The target was a nucleoside deaminase from Nocardia.

Target sequence: MSFMITAERMLDVAIEQARLGLSQGGIPIGAALFDAEGNILGRGHNRRVQDDDPSLHAETVAFRDAGRRRDYRDTVMVTTLSPCWYCSGLVRQFGIGAVIVGESRTFTGGHEWLAEHGVSITLLDDSRCVDMMTSFIAERPQLWFEDIGVTQ

Starting nanobody, numbered sequentially along the chain: QVQLQESGGGLVQAGGSLTLSCAVSGLTFSLNGFGWFRQAPGKEREFVAAITRFPGFTYYTDSVKGRFTISRDNAKNTVFLQMNSLKPEDTAVYYCAANLIFGERGRDRTSNWDYWGQGTQVTVSS

Folding the sequences together gives this model.
């Protein structure tokens, strides 16, 4: 049975969140969680800058926005960038069924590990996501390095 | 040992139908996505269709949209390609392929597919 919403339409929601975060001076990474019917359960963007909290990655914000659920097995997480290690851990811990990854060129996190452990992974390699992150890293490299734990 | 074994090819008149099957063993079927490629004589192998594990996205090359349907049966560890309204230009060897991670924009690159079958010949006569 085909899923009613396309991966690219799901990514559009995450991109809108990434752009909102960027407009607020933050790192342009967005995410959303969808149910099996294609409804949005939650969405968010990286809030490291906005909330002065380095733990608030787009995926954790979207997950929190979706609220408490008994079961995440039939949900899909879409993110503009490959999920980092602890966001990948969140996906696996709660059994989120799939991750749709906008791009993994500017950063490669845990999506391969997730695929090996039962999470369906789709890579879109979306130029909007790549261009947005590439431009941000060029303008604000120290902020990006800080968010991925790199000292330069 | 991973094996993908295609079957169901043959000779068919234009306008006819065939169902291809790909029996899969030696990998965890439920963790993989699958695709079909085809290769006409003297041409490079080209993408035909793909299906992801979950939520089950399907993709088709433009020339087969509306005519071909990819599906999977986890209970039988089998992938299918239903081919309707066949045309002479569909004549090719058809290959089943599998991957653990589906790369949508690179789906037509054979290097993005981890395992391959041996192929089954489809010949569509005018």
């Amino acid at each position: 049975m085909s899923f009613m919403i396309t991966a690219e339409r799901m990514l559009d929601v995450a991109i809108e969140q990434a752009r909102l975060g960027l407009s607020q001076g933050g790192i342009p990474i967005g995410a959303a969680l969808f149910d099996a019917e294609g409804n949005i359960l939650g969405r968010g963007h990286n809030r490291r800058v906005q909330d002065d909290d380095p733990s608030l990655h787009a995926e954790t914000v979207a997950f929190r926005d979706a609220g408490r659920r008994r079961d995440y097995r039939d949900t899909v997480m879409v993110t503009t960038l490959s999920p980092c290690w602890y966001c990948s851990g969140l996906v696996r811990q709660f059994g989120i069924g799939a991750v749709i990854v906008g791009e993994s060129r500017t950063f490669t996190g845990g999506h391969e590990w997730l695929a090996e452990h039962g999470v369906s992974i789709t890579l879109l390699d979306d130029s909007r996501c790549v261009d947005m992150m590439t431009s941000f890293i060029a303008e604000r490299p120290q902020l990006w390095f800080e968010d991925i734990g790199v000292t330069q | 040992q991973v094996q993908l074994q295609e079957s169901g090819g043959g000779l068919v008149q234009a306008g006819g139908s065939l169902t291809l099957s790909c029996a899969v063993s030696g990998l965890t079927f439920s963790l993989n996505g699958f695709g079909w490629f085809r290769q006409a004589p003297g041409k490079e192998r080209e993408f035909v269709a793909a299906i992801t594990r979950f939520p089950g996205f399907t993709y088709y090359t433009d020339s087969v949209k509306g005519r071909f349907t990819i599906s999977r049966d986890n209970a039988k560890n089998t992938v299918f390609l239903q081919m309707n309204s066949l045309k002479p230009e569909d004549t090719a060897v058809y290959y089943c392929a599998a991957n653990l991670i589906f790369g949508e924009r690179g789906r037509d690159r054979t290097s993005n597919w981890d395992y391959w079958g041996q192929g089954t010949q489809v010949t569509v006569s005018s």

Every structure and outcome here was computed, and none was measured in an experiment.

## Mutant 1

P55->V in the binder's CDR2, with F102->N and G103->V in CDR3, scored far below the starting design. P55 had rested against target F3 and V76, the backbone of F102 had hydrogen-bonded to target I121 and L123, and G103 had grazed L123. The mutant could not be placed reliably, so no single swap could be blamed. The starting design remained the incumbent.

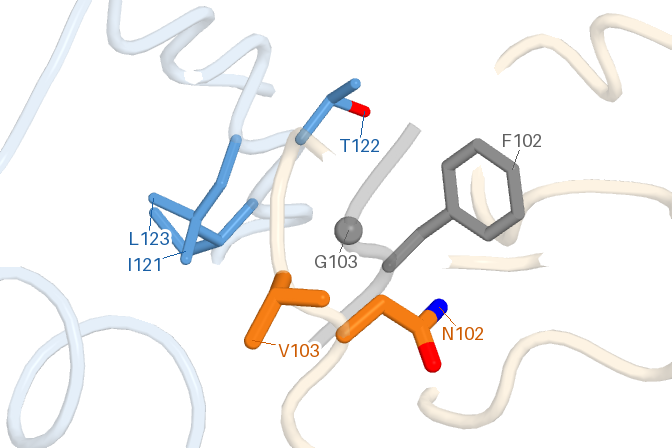
F102->N and G103->V laid onto the earlier pose near target I121, T122 and L123, with old side chains gray, new ones orange and target residues blue. Only one of the repeated predictions is pictured each time, with dashes for its possible hydrogen bonds; only those that persist from model to model count as bonds in the text.

## Mutant 2

L31->N in CDR1 improved predicted binding. Leucine had lain against target G118, whereas asparagine only brushed A115, E116 and G118. Binder P55 and F57 also lost contact with target F3. A polar side chain may have been comfortable at this edge of the site, but the contacts did not explain the gain. This mutant became the incumbent.

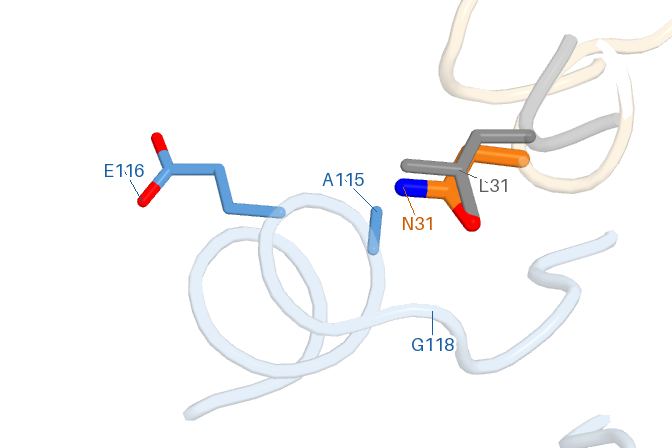
L31->N beside target A115, E116 and G118.

## Mutant 3

With T52->N and R53->H in CDR2 and I101->Y in CDR3, the modelled interface deteriorated sharply. T52 had skimmed target T122, while R53 had touched S120 and hydrogen-bonded to the backbone of G97 and G118. I101 had nestled among target E112, A115, I121 and L123. No dependable pose emerged. Histidine may have lacked arginine's reach, or tyrosine may have been too bulky, but the swaps were not separated. None was kept.

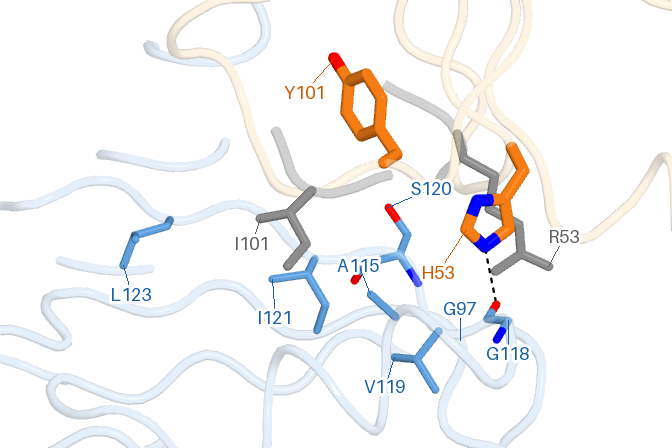
I101->Y and R53->H with target G97, A115 and G118 through I121.

## Mutant 4

S30->T in CDR1 left predicted binding essentially unchanged. Neither residue held a steady contact with the target, so the added methyl group apparently had little to act on. The incumbent kept its serine.

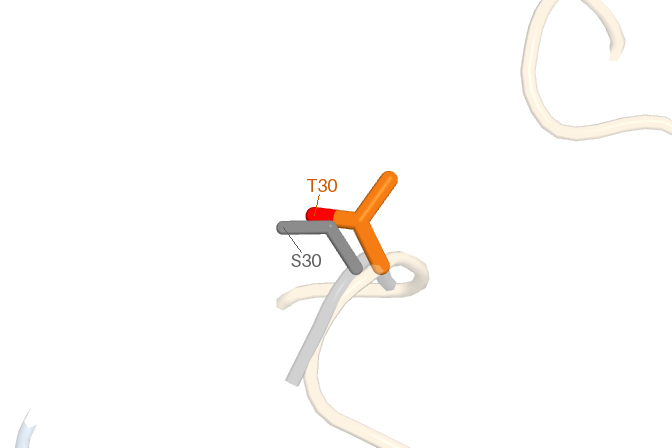
S30->T, with no target residue close enough to be drawn.

## Mutant 5

F54->N in CDR2 was predicted to destabilize the complex severely. The phenyl ring had lain against target D74, V76, G97 and A98, and the residue's backbone had hydrogen-bonded to S120. With asparagine, the binding pose became uncertain. A small polar amide was probably a poor cover for this largely nonpolar patch, and the swap was dropped.

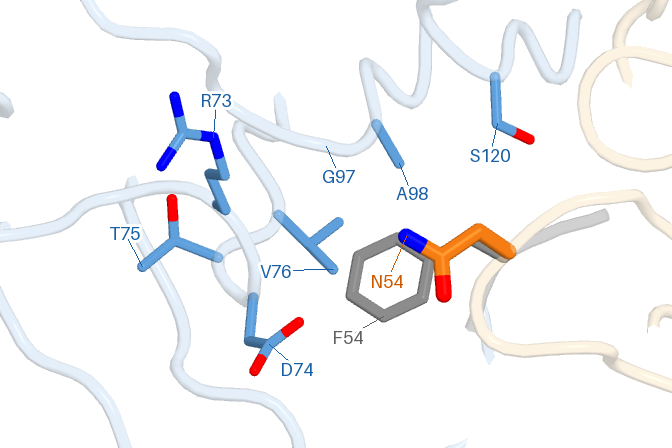
F54->N laid onto the earlier pose near target D74, V76, G97 and A98.

## Mutant 6

The CDR3 pair F102->T and E104->F came out far behind in the prediction. Both original residues had bonded backbone to backbone with a target strand, F102 with I121 and L123, and E104 with L123. E104 had also leaned on target L124. The mutant had no trustworthy placement. Either side chain might have disturbed the loop shape needed for this pairing, and both were discarded.

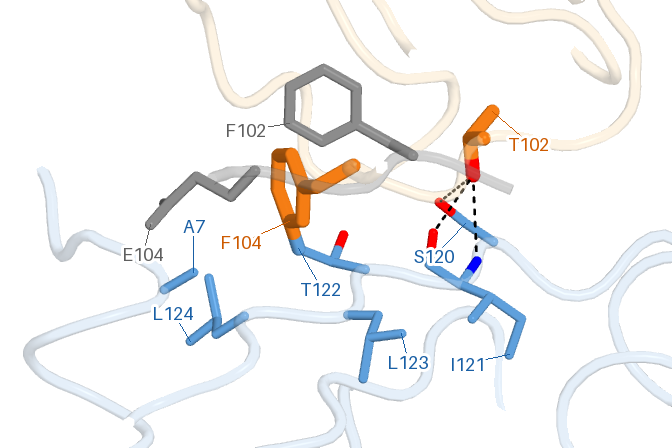
E104->F and F102->T along target S120 through L124.

## Mutant 7

F102->A alone in CDR3 greatly reduced predicted binding and was not kept. Alanine could in principle make the same backbone hydrogen bonds to target I121 and L123, yet no convincing complex was found. This suggested that the ring itself mattered, perhaps by holding CDR3 in a shape that presented its backbone to the strand.

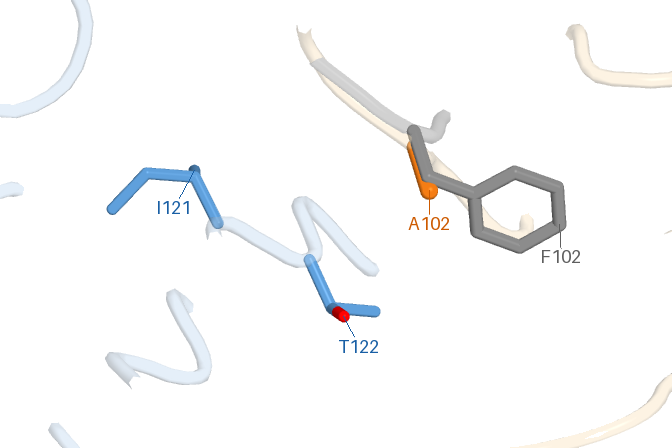
F102->A next to target I121 and T122.

## Mutant 8

F102->S with R105->N, both in CDR3, scored far below the incumbent, which stayed in place. R105 had lain against target D125 and hydrogen-bonded to its backbone, while F102 had paired with I121 and L123. The mutant's position could not be resolved. Given the alanine result, losing the ring may have been enough, leaving the effect of N105 unknown.

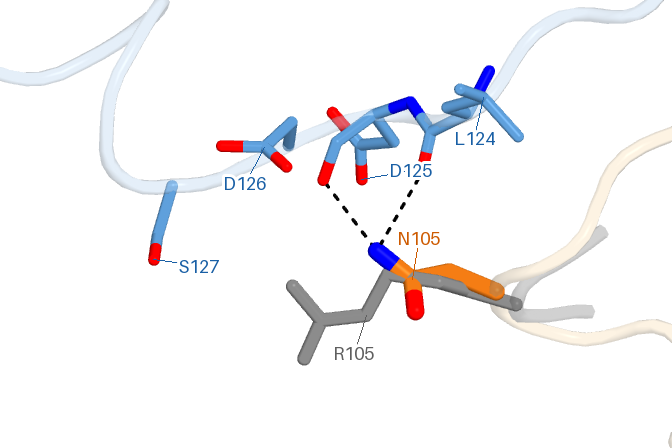
R105->N near target L124, D125, D126 and S127.

## Mutant 9

Combining F54->T in CDR2 with F102->I in CDR3 weakened the modelled interface drastically. The pair removed the ring over target V76 and A98 and the ring at the pairing with I121 and L123, and no reliable pose remained. Both positions had already proved sensitive alone, so either swap could have been responsible. Neither was carried forward.

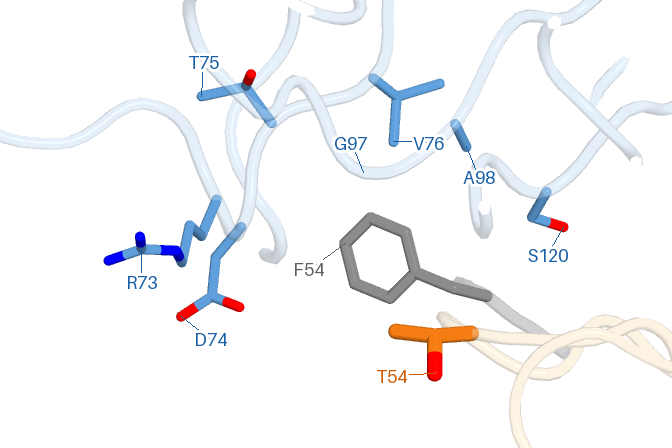
F54->T laid onto the earlier pose beside target D74, V76, G97 and A98.

## Mutant 10

F54->V in CDR2 came out behind the incumbent in the prediction. Valine kept the backbone hydrogen bond to target S120 and the contact with A98, but no longer reached D74, V76 or G97. The loss was milder than with asparagine, suggesting that nonpolar character helped but that valine was too small. Phenylalanine stayed.

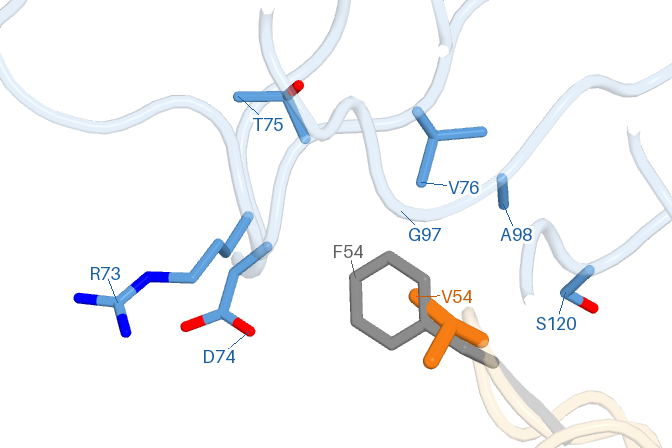
F54->V facing target D74, V76, G97, A98 and S120.

## Mutant 11

The CDR2 swaps F54->Y and F57->Q were together predicted to destabilize the complex strongly. F57 had covered a mostly hydrophobic surface formed by target T6, A7, M10 and I100, alongside the patch under F54. The mutant could not be positioned with any certainty. Both swaps brought polar groups to these surfaces, a plausible cost that could not be divided between them. The incumbent stood.

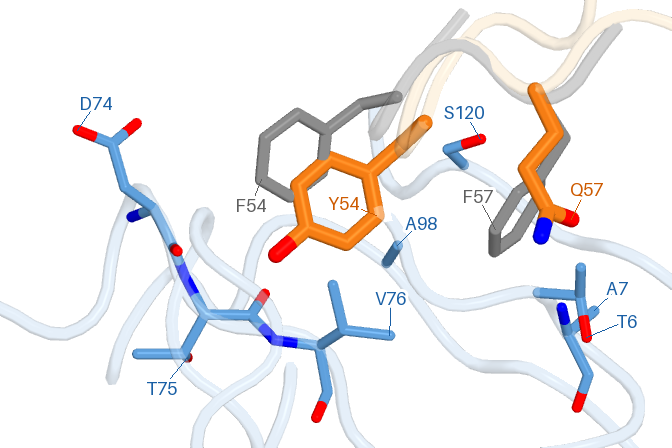
F54->Y and F57->Q laid onto the earlier pose near target T6, A7, D74, V76 and A98.

## Mutant 12

Predicted binding fell steeply with R105->F in CDR3. Phenylalanine made contact with target L124 and D125, but lost arginine's hydrogen bond to the D125 backbone. The swap also removed a positive charge beside the acidic D125 and D126, a loop that probably preferred a charged hydrogen-bond donor to a nonpolar ring. Arginine was retained.

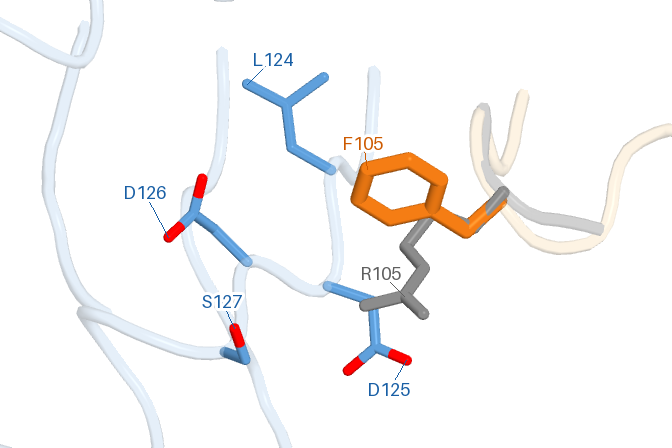
R105->F at the target loop around L124, D125 and D126.

## Mutant 13

L100->T in CDR3 scored below the incumbent and was set aside. Leucine had rested on A115 and E116 of a target helix, while threonine made only glancing contact with A115 and I121. The shorter, more polar side chain likely buried less of the helix surface.

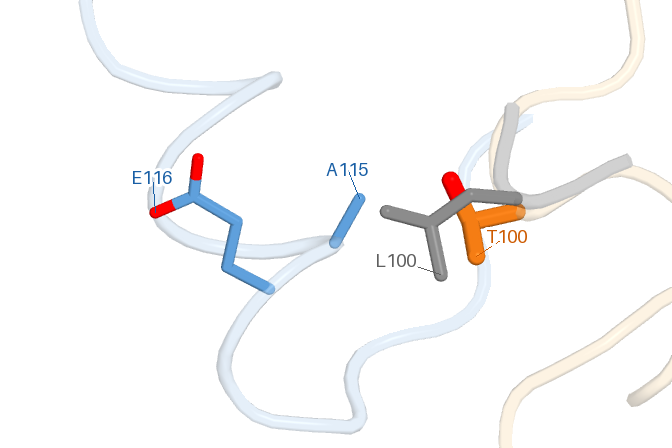
L100->T beside target A115 and E116.

## Mutant 14

F54->L in CDR2 was predicted to stabilize the complex, and this mutant became the incumbent. Leucine still met target D74, V76, G97 and A98, though the backbone hydrogen bond to S120 disappeared. Binder N32 now touched target S120 and hydrogen-bonded to T122 and the I121 backbone. Meanwhile, binder R53 lost its bond to G97, and F57 its contact with M10.

The patch evidently did not require an aromatic ring. The gain may have come from a small shift that brought N32 onto the strand.

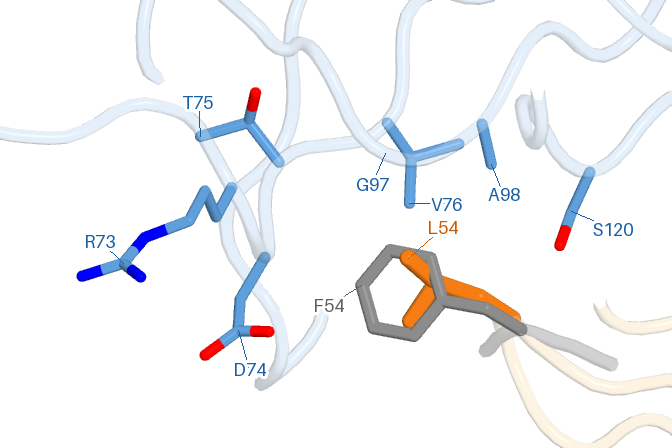
F54->L against target D74, V76, G97 and A98.

## Mutant 15

With F29->S in CDR1 and G103->I in CDR3, the modelled interface improved. Position 29 had no steady target contact before or after, and isoleucine only grazed target L123, as glycine had. Binder F102 gained contact with target T122, while L100 lost E116. Isoleucine might have stiffened CDR3, but the contacts credited neither swap over the other. Both entered the new incumbent.

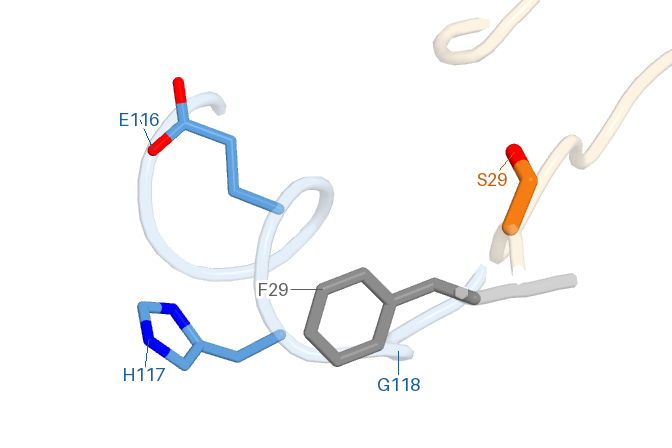
F29->S with target E116, H117 and G118.

## Mutant 16

L54->I in CDR2 scored about level with the incumbent, so leucine stayed. Isoleucine kept target G97 and A98 but lost D74 and V76, and binder R105 gained a salt bridge to target D126. These changes may have offset each other. Valine had been costly with a similarly reduced footprint, so side-chain bulk may have counted for more than any particular contact.

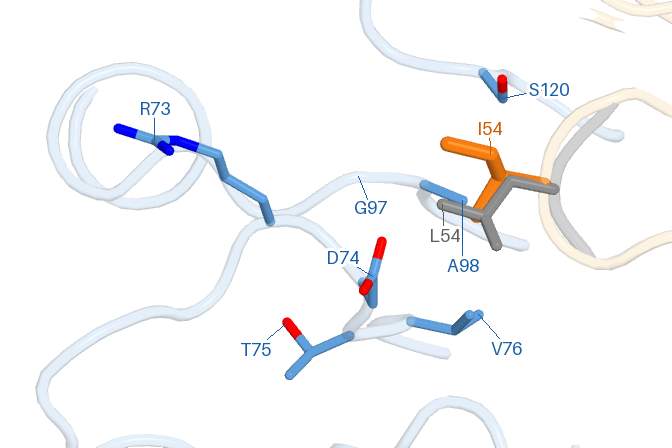
L54->I near target D74, V76, G97 and A98.

## Mutant 17

S30->T and N31->L in CDR1, with L54->F in CDR2, came out ahead in the prediction and gave a new incumbent. Serine had by now been brushing target A115 and G118, and threonine also brushed E116. Neither residue at 31 made steady contact. Phenylalanine covered leucine's patch and added target T75. Binder N32 gained a hydrogen bond to target S120, and R105 gained contact with D126 and a salt bridge to E8, although I101 lost L123.

Two of these swaps undid earlier gains, and the third had been neutral alone. Their value therefore seemed to depend on the surrounding sequence, and none could take sole credit.

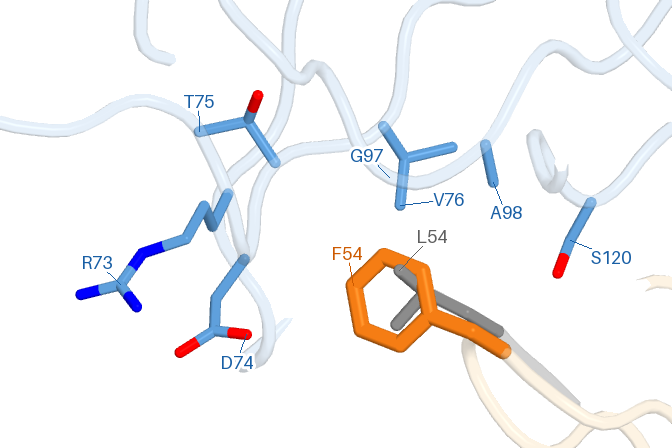
L54->F over target D74, T75, V76, G97 and A98.

## Mutant 18

P55->R in CDR2 cut predicted binding sharply and was rejected. Proline had sat against target V76. Arginine instead reached M4 and hydrogen-bonded to the backbone of D35 and A36. At the same time, binder F54 lost target D74 and T75, and N32 lost its hydrogen bond to S120. The new bonds apparently could not make up for a disturbed CDR2, whose shape proline may have held.

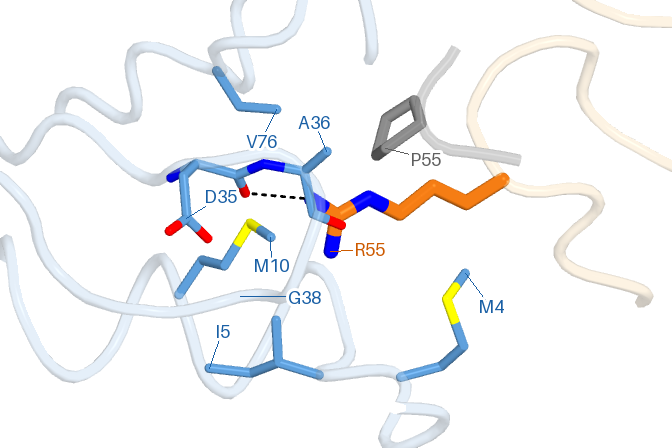
P55->R near target M4, D35, A36 and V76.

## What the predictions favored

The best design was mutant 17, which scored far above the start and had a confidently modelled interface. Its net swaps were F29->S, S30->T and G103->I.

Final sequence: QVQLQESGGGLVQAGGSLTLSCAVSGLTSTLNGFGWFRQAPGKEREFVAAITRFPGFTYYTDSVKGRFTISRDNAKNTVFLQMNSLKPEDTAVYYCAANLIFIERGRDRTSNWDYWGQGTQVTVSS

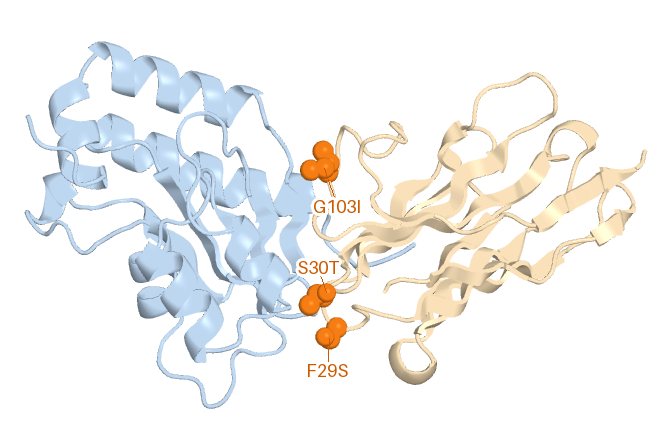
The whole final complex, with the target pale blue, the binder pale orange and side chains differing from the start as orange spheres.

The predictions favored a binder that paired its CDR3 backbone, at F102 and E104, with I121 and L123 of the target strand. Phenylalanine belonged at 102, since every mutant lacking it scored far lower, although only alanine was tested alone. Binder N32 and R53 added hydrogen bonds around target G118, S120 and I121.

Hydrophobic side chains flanked this pairing. Binder position 54 needed a sizeable one over target V76, G97 and A98, with phenylalanine, leucine and isoleucine all workable. L100 and I101 met the target helix at A115, and F57 covered target T6, A7, M10 and I100, though I101 and F57 were never swapped alone. At binder position 105, the predictions favored arginine, which finally formed salt bridges with target E8 and D126 despite the like charge of nearby R128.

The swaps to avoid, by these predictions, were small or polar residues at binder position 54, loss of the ring at 102, threonine at 100, phenylalanine at 105 and arginine in place of P55. Binder positions 29 to 31 made little direct contact in the final design and offered the most room for variation.